# Shaping an antibody Fv against HspR

Target, the MerR-type helix-turn-helix domain of the putative heat shock protein HspR from Streptomyces coelicolor: VYVISVAAQLSGLHPQTLRQYDRLGLVSPDRTAGRGRRYSARDIELLRQVQQLSQDEGINLAGIKRIIEL

Starting Fv: VH: QVQLVQSGAEVKKPGSSVKVSCKASGGSSIYRNANWVRQAPGQGLEWMGGISLTYGLANYAQKFQGRVTITADKSTSTAYMELSSLRSEDTAVYYCARLERVGFRTSSGLYVWGQGTTVTVSS VL: QSVLTQPPSASGTPGQRVTISCSGSSSDFADLLVNWYQQLPGTAPKLLIYDNDKRPSGVPDRFSGSKSGTSASLAISGLQSEDEADYYCAAHDTVAKITVFGGGIKLTVL

Predicted complex (target, then binder):
């Protein structure tokens, strides 16, 4: 598992954006009491897909949710 | 090395529409997004909207909702912005720009800009 | 949408450090990413700083960005005459994919 700073590096997303995605339910990492966000390798793969759609295509979160679910 | 090349200057009458094109050429990166930003004479920058070329999904600044239509043709690497019901205050330079990776990292900034297209609205 | 406020002008002398500010009016500013653009007369804007504090390749390291609370700053150290330009902050909402520009600030190098 990865802490948010490493997950940000591996996904190419800003840590600020990762926290926002968690709050909005797009990618929600595991939280151990008092330890903060823990991202799995599968979470990182999903974040990379999200980053490509957001960054390369400029698609907002609503559009991203529909594309990933398809 | 990637370039965004826009269509030429236009003079329009109030009440008409203008459609500006923006074509990507050069470089190795695929043209996947386009954003439109305008600047009236002596004024600041104003974001109008953007589109995903692959998915055809557009979003607009609230100010322009209902008057602007942003479209794209992925096969020709070209994005378009059409502004309807033109008024004199729509006189501006219209830029296309795109989000681009900076190295392997994402960027929320508009990294590549077209040369601008001057649209003049006068009676 | 958020409103971004910039002072209308700033000035400095060659060799000095100048700081240009950008203030957000809404509580969601903490979630926004701030980019900075330089615009020389008669040219398209150029991305100077992205994602609060990162420099694109080719931008000198004397340009730096920061973001804290409801404000963001662009610092220019070792000020040079060619730095005379308009500077825009922009806030980007990565969820909505909306961008809002500040009003711009004219930097004069005396």
């Amino acid at each position: 598992v990865y802490v948010i700073s490493v997950a940000a590096q591996l996904s190419g997303l800003h840590p600020q954006t990762l926290r926002q995605y968690d709050r909005l339910g797009l990618v929600s990492p595991d939280r151990t009491a008092g330890r903060g966000r823990r991202y799995s390798a599968r979470d990182i793969e999903l974040l990379r897909q999200v980053q490509q759609l957001s960054q390369d295509e400029g698609i907002n979160l609503a559009g991203i949710k529909r594309i990933i679910e398809l | 090395q990637v370039q965004l090349v826009q269509s030429g200057a236009e003079v329009k009458k109030p009440g008409s529409s203008v459609k500006v094109s923006c074509k990507a050429s050069g470089g190795s990166s695929i043209y996947r997004n386009a954003n439109w930003v305008r600047q009236a004479p002596g004024q600041g920058l104003e974001w109008m909207g953007g589109i995903s070329l692959t998915y055809g999904l557009a979003n607009y600044a609230q100010k322009f909702q209902g008057r602007v239509t942003i479209t794209a043709d992925k096969s020709t690497s070209t994005a378009y912005m059409e502004l309807s019901s033109l008024r004199s205050e729509d006189t501006a330079v219209y830029y296309c720009a795109r989000l681009e990776r900076v190295g392997f990292r994402t960027s929320s900034g508009l990294y590549v800009w077209g040369q601008g297209t001057t649209v003049t609205v006068s009676s | 949408q958020s409103v971004l406020t910039q002072p209308p002008s700033a000035s400095g002398t060659p060799g000095q450090r100048v700081t240009i500010s950008c203030s957000g009016s809404s509580s969601d500013f903490a979630d926004l990413l701030v980019n900075w653009y330089q615009q020389l007369p008669g040219t398209a804007p150029k991305l100077l700083i992205y994602d609060n504090d990162k420099r694109p390749s080719g931008v000198p390291d004397r340009f730096s960005g920061s973001k804290s609370g409801t404000s963001a700053s662009l610092a220019i150290s070792g000020l040079q005459s060619e730095d005379e330009a308009d500077y825009y902050c922009a806030a980007h909402d990565t969820v909505a994919k909306i961008t809002v520009f500040g009003g711009g600030i004219k930097l004069t190098v005396l």

In the site, VH surrounds the target's acidic D56 and E57 and a hydrophobic patch at I59, while VL meets target H14 to L24 and the G58 to N60 loop. Antibody residues carry VH or VL and are numbered sequentially along each chain. All structures and binding changes here are computed, and none has been checked by experiment.

## 1. VH N59→S + VL A30→N

Could this pair give the binder a tighter hold?

Prediction: No, a looser hold. The starting design remains the current lead.

VH N59 grazes target G58 and N60, and the VL A30 backbone hydrogen-bonds to target Q16. The candidate cannot be placed reliably, so contacts do not reveal which mutation hurts.

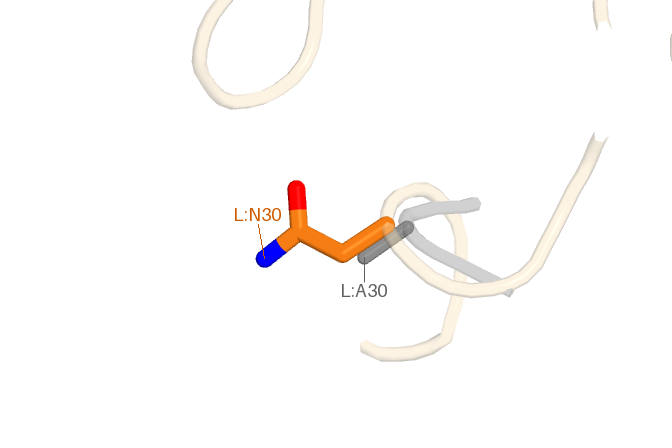
VL A30→N, old side chain gray and new orange, with no target residue (blue in other close-ups) near enough to draw. Throughout, dashed lines are the polar contacts of just the one model drawn; the description keeps to bonds found in a majority of the models.

## 2. VH T54→S

Can we order this mutation without worrying about losing binding?

Prediction: No, binding likely drops sharply. Threonine stays.

In CDR-H2, VH T54 packs against target E57 and hydrogen-bonds to it through both backbone and side chain. Serine keeps the hydroxyl, yet no dependable pose emerges. Threonine's methyl group may help hold that hydroxyl in position.

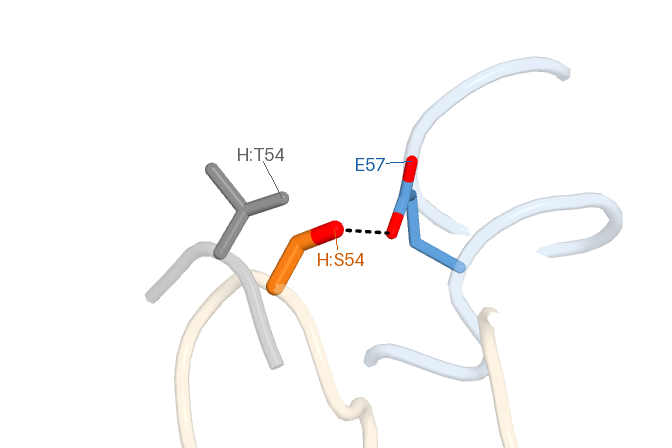
VH T54→S beside target E57.

## 3. VL K97→Q

What is your verdict: a help, a hindrance, or neither?

Prediction: A slight help, and this becomes the current lead.

In CDR-L3, either residue hydrogen-bonds to target S54 and lies against G58, I59 and N60, so local contacts do not explain the gain. Elsewhere, bonds shuffle: VL K67 gains one to target Q16, while VL T94 loses one to target Q20.

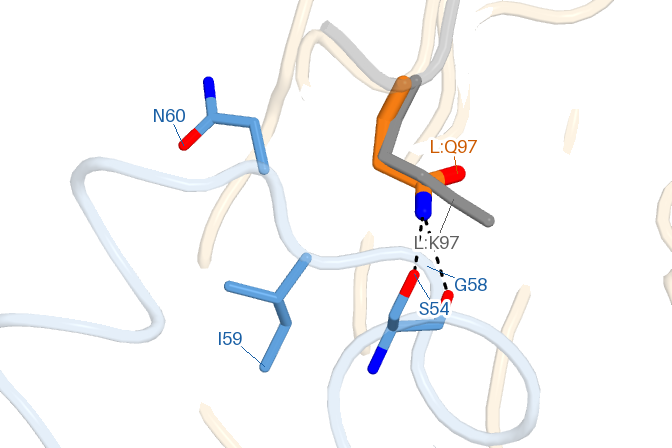
VL K97→Q with target S54, G58, I59 and N60.

## 4. VH Y55→W

Could a larger ring tighten the hold?

Prediction: No, the hold stays similar, and tyrosine is kept.

Both rings at this CDR-H2 position cover target L53, E57, I59 and I67. Tyrosine apparently supplies enough surface for this largely hydrophobic patch.

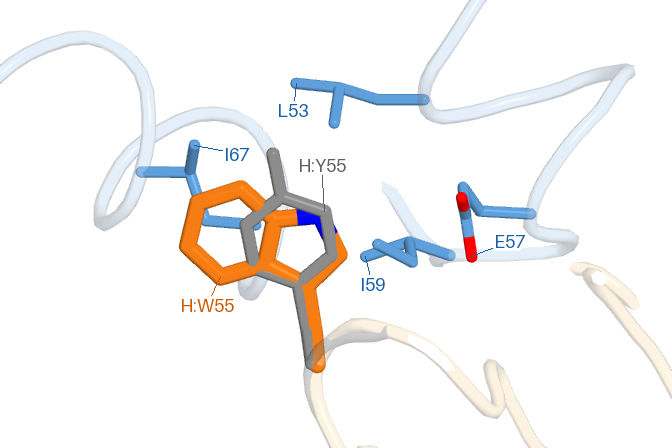
VH Y55→W against target L53, E57, I59 and I67.

## 5. VH T106→Q + VL T94→M

Can we make both mutations without sacrificing binding?

Prediction: Yes, binding should improve slightly. Both carry forward.

In CDR-H3, VH T106 bonds to target Q51 and Q55; the longer glutamine instead bonds to target G12, H14 and T17. VL T94 makes only glancing contact, whereas methionine settles against target S54 and Q55. Either change could supply the gain.

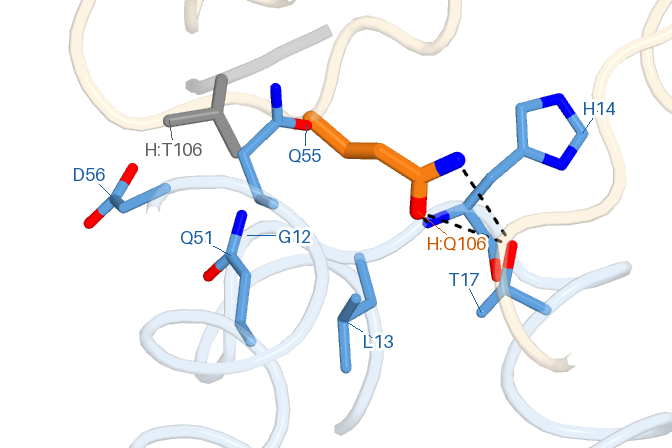
VH T106→Q among target G12, H14, T17, Q51 and Q55.

## 6. VH L99→R + VL H92→Y + VL M94→V

Is this trio a help, a hindrance, or neither?

Prediction: A help. All three enter the current lead.

VH L99 only brushes target S54 and Q55, but arginine, a hydrogen-bond donor, reaches the Q55 backbone. VL Y92 lightly meets the same pair, where histidine has no steady contact. VL V94 rests on target T17, leaving methionine's place at S54 and Q55. That may make room for the others, though none is tested alone.

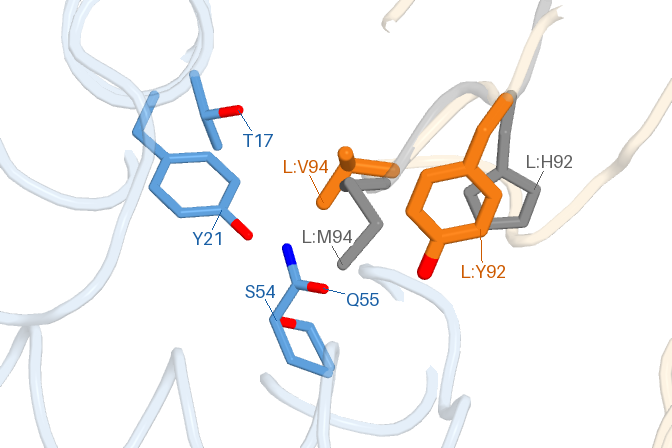
VL M94→V + VL H92→Y with target T17, Y21, S54 and Q55.

## 7. VH R99→S + VL V95→Y

Could these mutations strengthen the grip?

Prediction: No, a far looser grip. Neither is kept.

VL V95 nestles against target Q20, L24 and L61 and pairs backbones with L61. Tyrosine may be too bulky there, and serine is probably too short to replace the bond from VH R99 to target Q55. Without a credible pose, both ideas remain inferences.

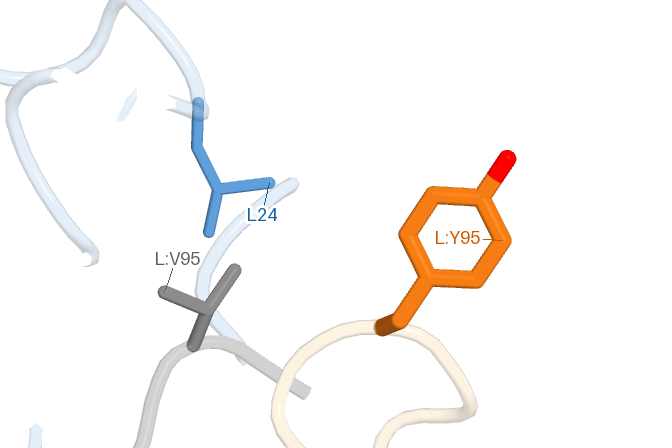
VL V95→Y near target L24, with the old binder overlaid on the new pose.

## 8. VH R99→K

Can we order this charge-preserving swap without risking binding?

Prediction: No, binding likely falls steeply. Arginine stays.

VH R99 bonds to the target's Q55 backbone, and the lysine candidate finds no trustworthy placement. Losing that bond cannot be the whole story, since earlier candidates dock with leucine. Perhaps lysine buries a charge without arginine's spread of hydrogen-bond donors to compensate.

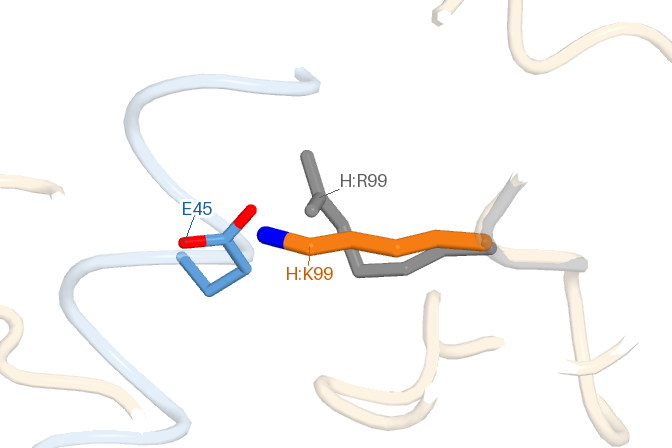
VH R99→K near target E45, with the old binder overlaid on the new pose.

## 9. VH T54→R + VL D51→Q + VL V94→H

How would you call this set: help, hindrance, or neither?

Prediction: A hindrance. The current lead stands.

VL H94 keeps valine's contact with target T17 and adds bonds to Q20, Y21 and S54, while VL Q51 sits more closely against target H14. However, VH R54 merely leans on target E57, losing threonine's hydrogen bond, and the VL D31 backbone releases target Q16. These losses may outweigh the additions.

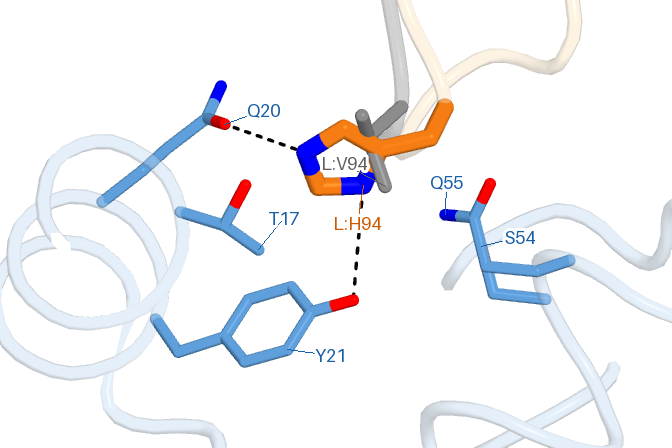
VL V94→H with target T17, Q20, Y21, S54 and Q55.

## 10. VH Q106→T + VL Q97→I

Could this combination hold the target more tightly?

Prediction: No, the hold is much the same. Neither mutation is adopted.

VH Q106 now bonds to the target's Q55 backbone; threonine bonds to target Q51 and D56 instead. VL I97 preserves packing along the target's G58 to N60 loop but lacks glutamine's bond to S54, and VH N59 loses its bonds to that loop. Gains and losses may cancel.

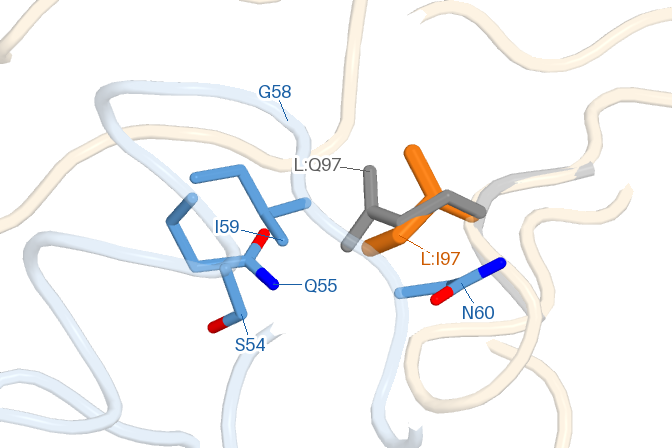
VL Q97→I beside target S54, Q55, G58, I59 and N60.

## 11. VH Y55→W + VH R101→H

Can we order this pair and expect to keep binding?

Prediction: No, binding likely drops a long way. Both are discarded.

VH Y55 covers the patch around target I59, and VH R101 forms a salt bridge with target D56. The candidate's pose is unresolved. Since tryptophan alone changes little in candidate 4, suspicion falls on the shorter, mostly uncharged histidine, although it is not tested separately.

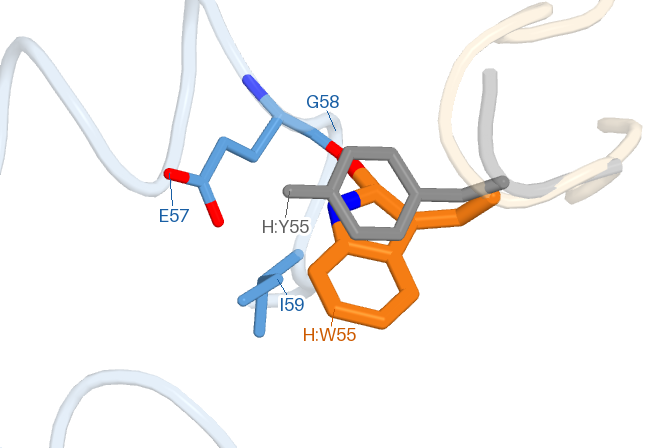
VH Y55→W near target E57, G58 and I59, with the old binder overlaid on the new pose.

## 12. VH R32→Y + VH Q106→T + VL A96→G

Do these three help binding, hinder it, or neither?

Prediction: They hinder it, so the current lead is unchanged.

In CDR-H1, VH Y32 still touches target E57 but cannot form arginine's salt bridge. VH T106 adds a bond to target D56, and VL position 96 skims target N60 either way. The lost charge pair is a plausible cause.

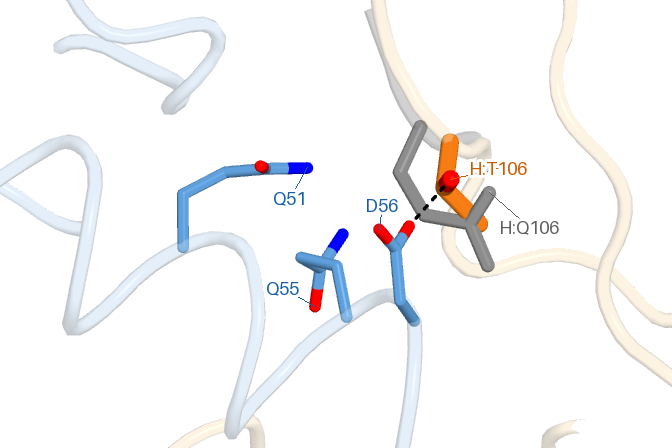
VH Q106→T with target Q51, Q55 and D56.

## 13. VH R105→F + VH S107→T

Could these CDR-H3 mutations tighten the hold?

Prediction: Yes, a tighter hold. Both join the current lead.

VH R105 only grazes the target around Q9 and G12, whereas phenylalanine packs against both. A flat ring may suit the surface that glycine leaves open. VH position 107 has faint contact with target Q55 before and after, though its contribution cannot be separated.

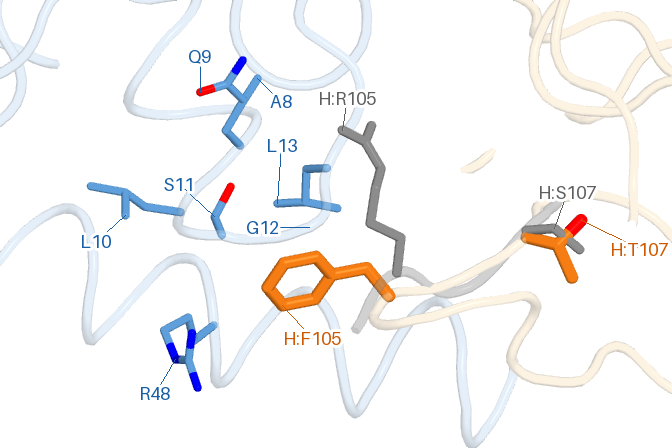
VH R105→F + VH S107→T with target A8 through L13 and R48.

## 14. VH Q106→T

Can we order this mutation alone without fear of losing binding?

Prediction: Yes, binding should improve. This becomes the current lead.

Threonine stays against target Q55 and trades glutamine's bond to that backbone for one to target D56, whose carboxylate suits a hydroxyl donor. The same bond appears in candidates 10 and 12, where accompanying mutations may mask its benefit.

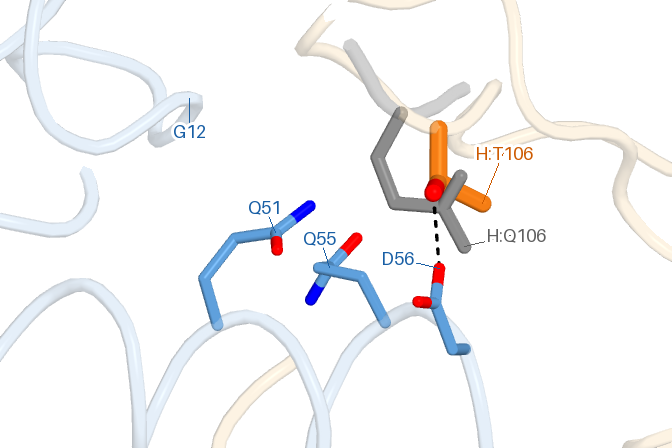
VH Q106→T among target G12, Q51, Q55 and D56.

## What this target wants

Candidate 14 is the best overall and is predicted to bind far better than the start. It carries VH L99→R + VH R105→F + VH S107→T + VL H92→Y + VL T94→V + VL K97→Q, with VH T106 restored.

Final Fv: VH: QVQLVQSGAEVKKPGSSVKVSCKASGGSSIYRNANWVRQAPGQGLEWMGGISLTYGLANYAQKFQGRVTITADKSTSTAYMELSSLRSEDTAVYYCARRERVGFFTTSGLYVWGQGTTVTVSS VL: QSVLTQPPSASGTPGQRVTISCSGSSSDFADLLVNWYQQLPGTAPKLLIYDNDKRPSGVPDRFSGSKSGTSASLAISGLQSEDEADYYCAAYDVVAQITVFGGGIKLTVL

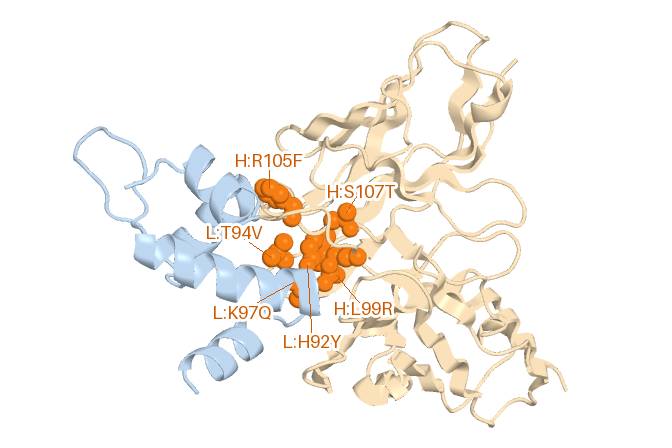
The final complex, target pale blue and binder pale orange, with side chains that differ from the start as orange spheres.

The predictions favor arginines facing the target's Q55 to E57 stretch: VH R99 for the Q55 backbone, and VH R101 and VH R32 for the two acids. They also favor threonines at VH 54 and 106, bonding to target E57 and D56 respectively.

Around that polar core, the preferred models place aromatic rings at VH 55 and 105, a compact valine at VL 95 and a neutral amide at VL 97, with the CDR-L1 backbone holding target Q16.

The clearest predicted liabilities look conservative: serine at VH 54 and lysine at VH 99. Removing either salt bridge or enlarging VL V95 also appears unfavorable, though that evidence comes only from combined mutations.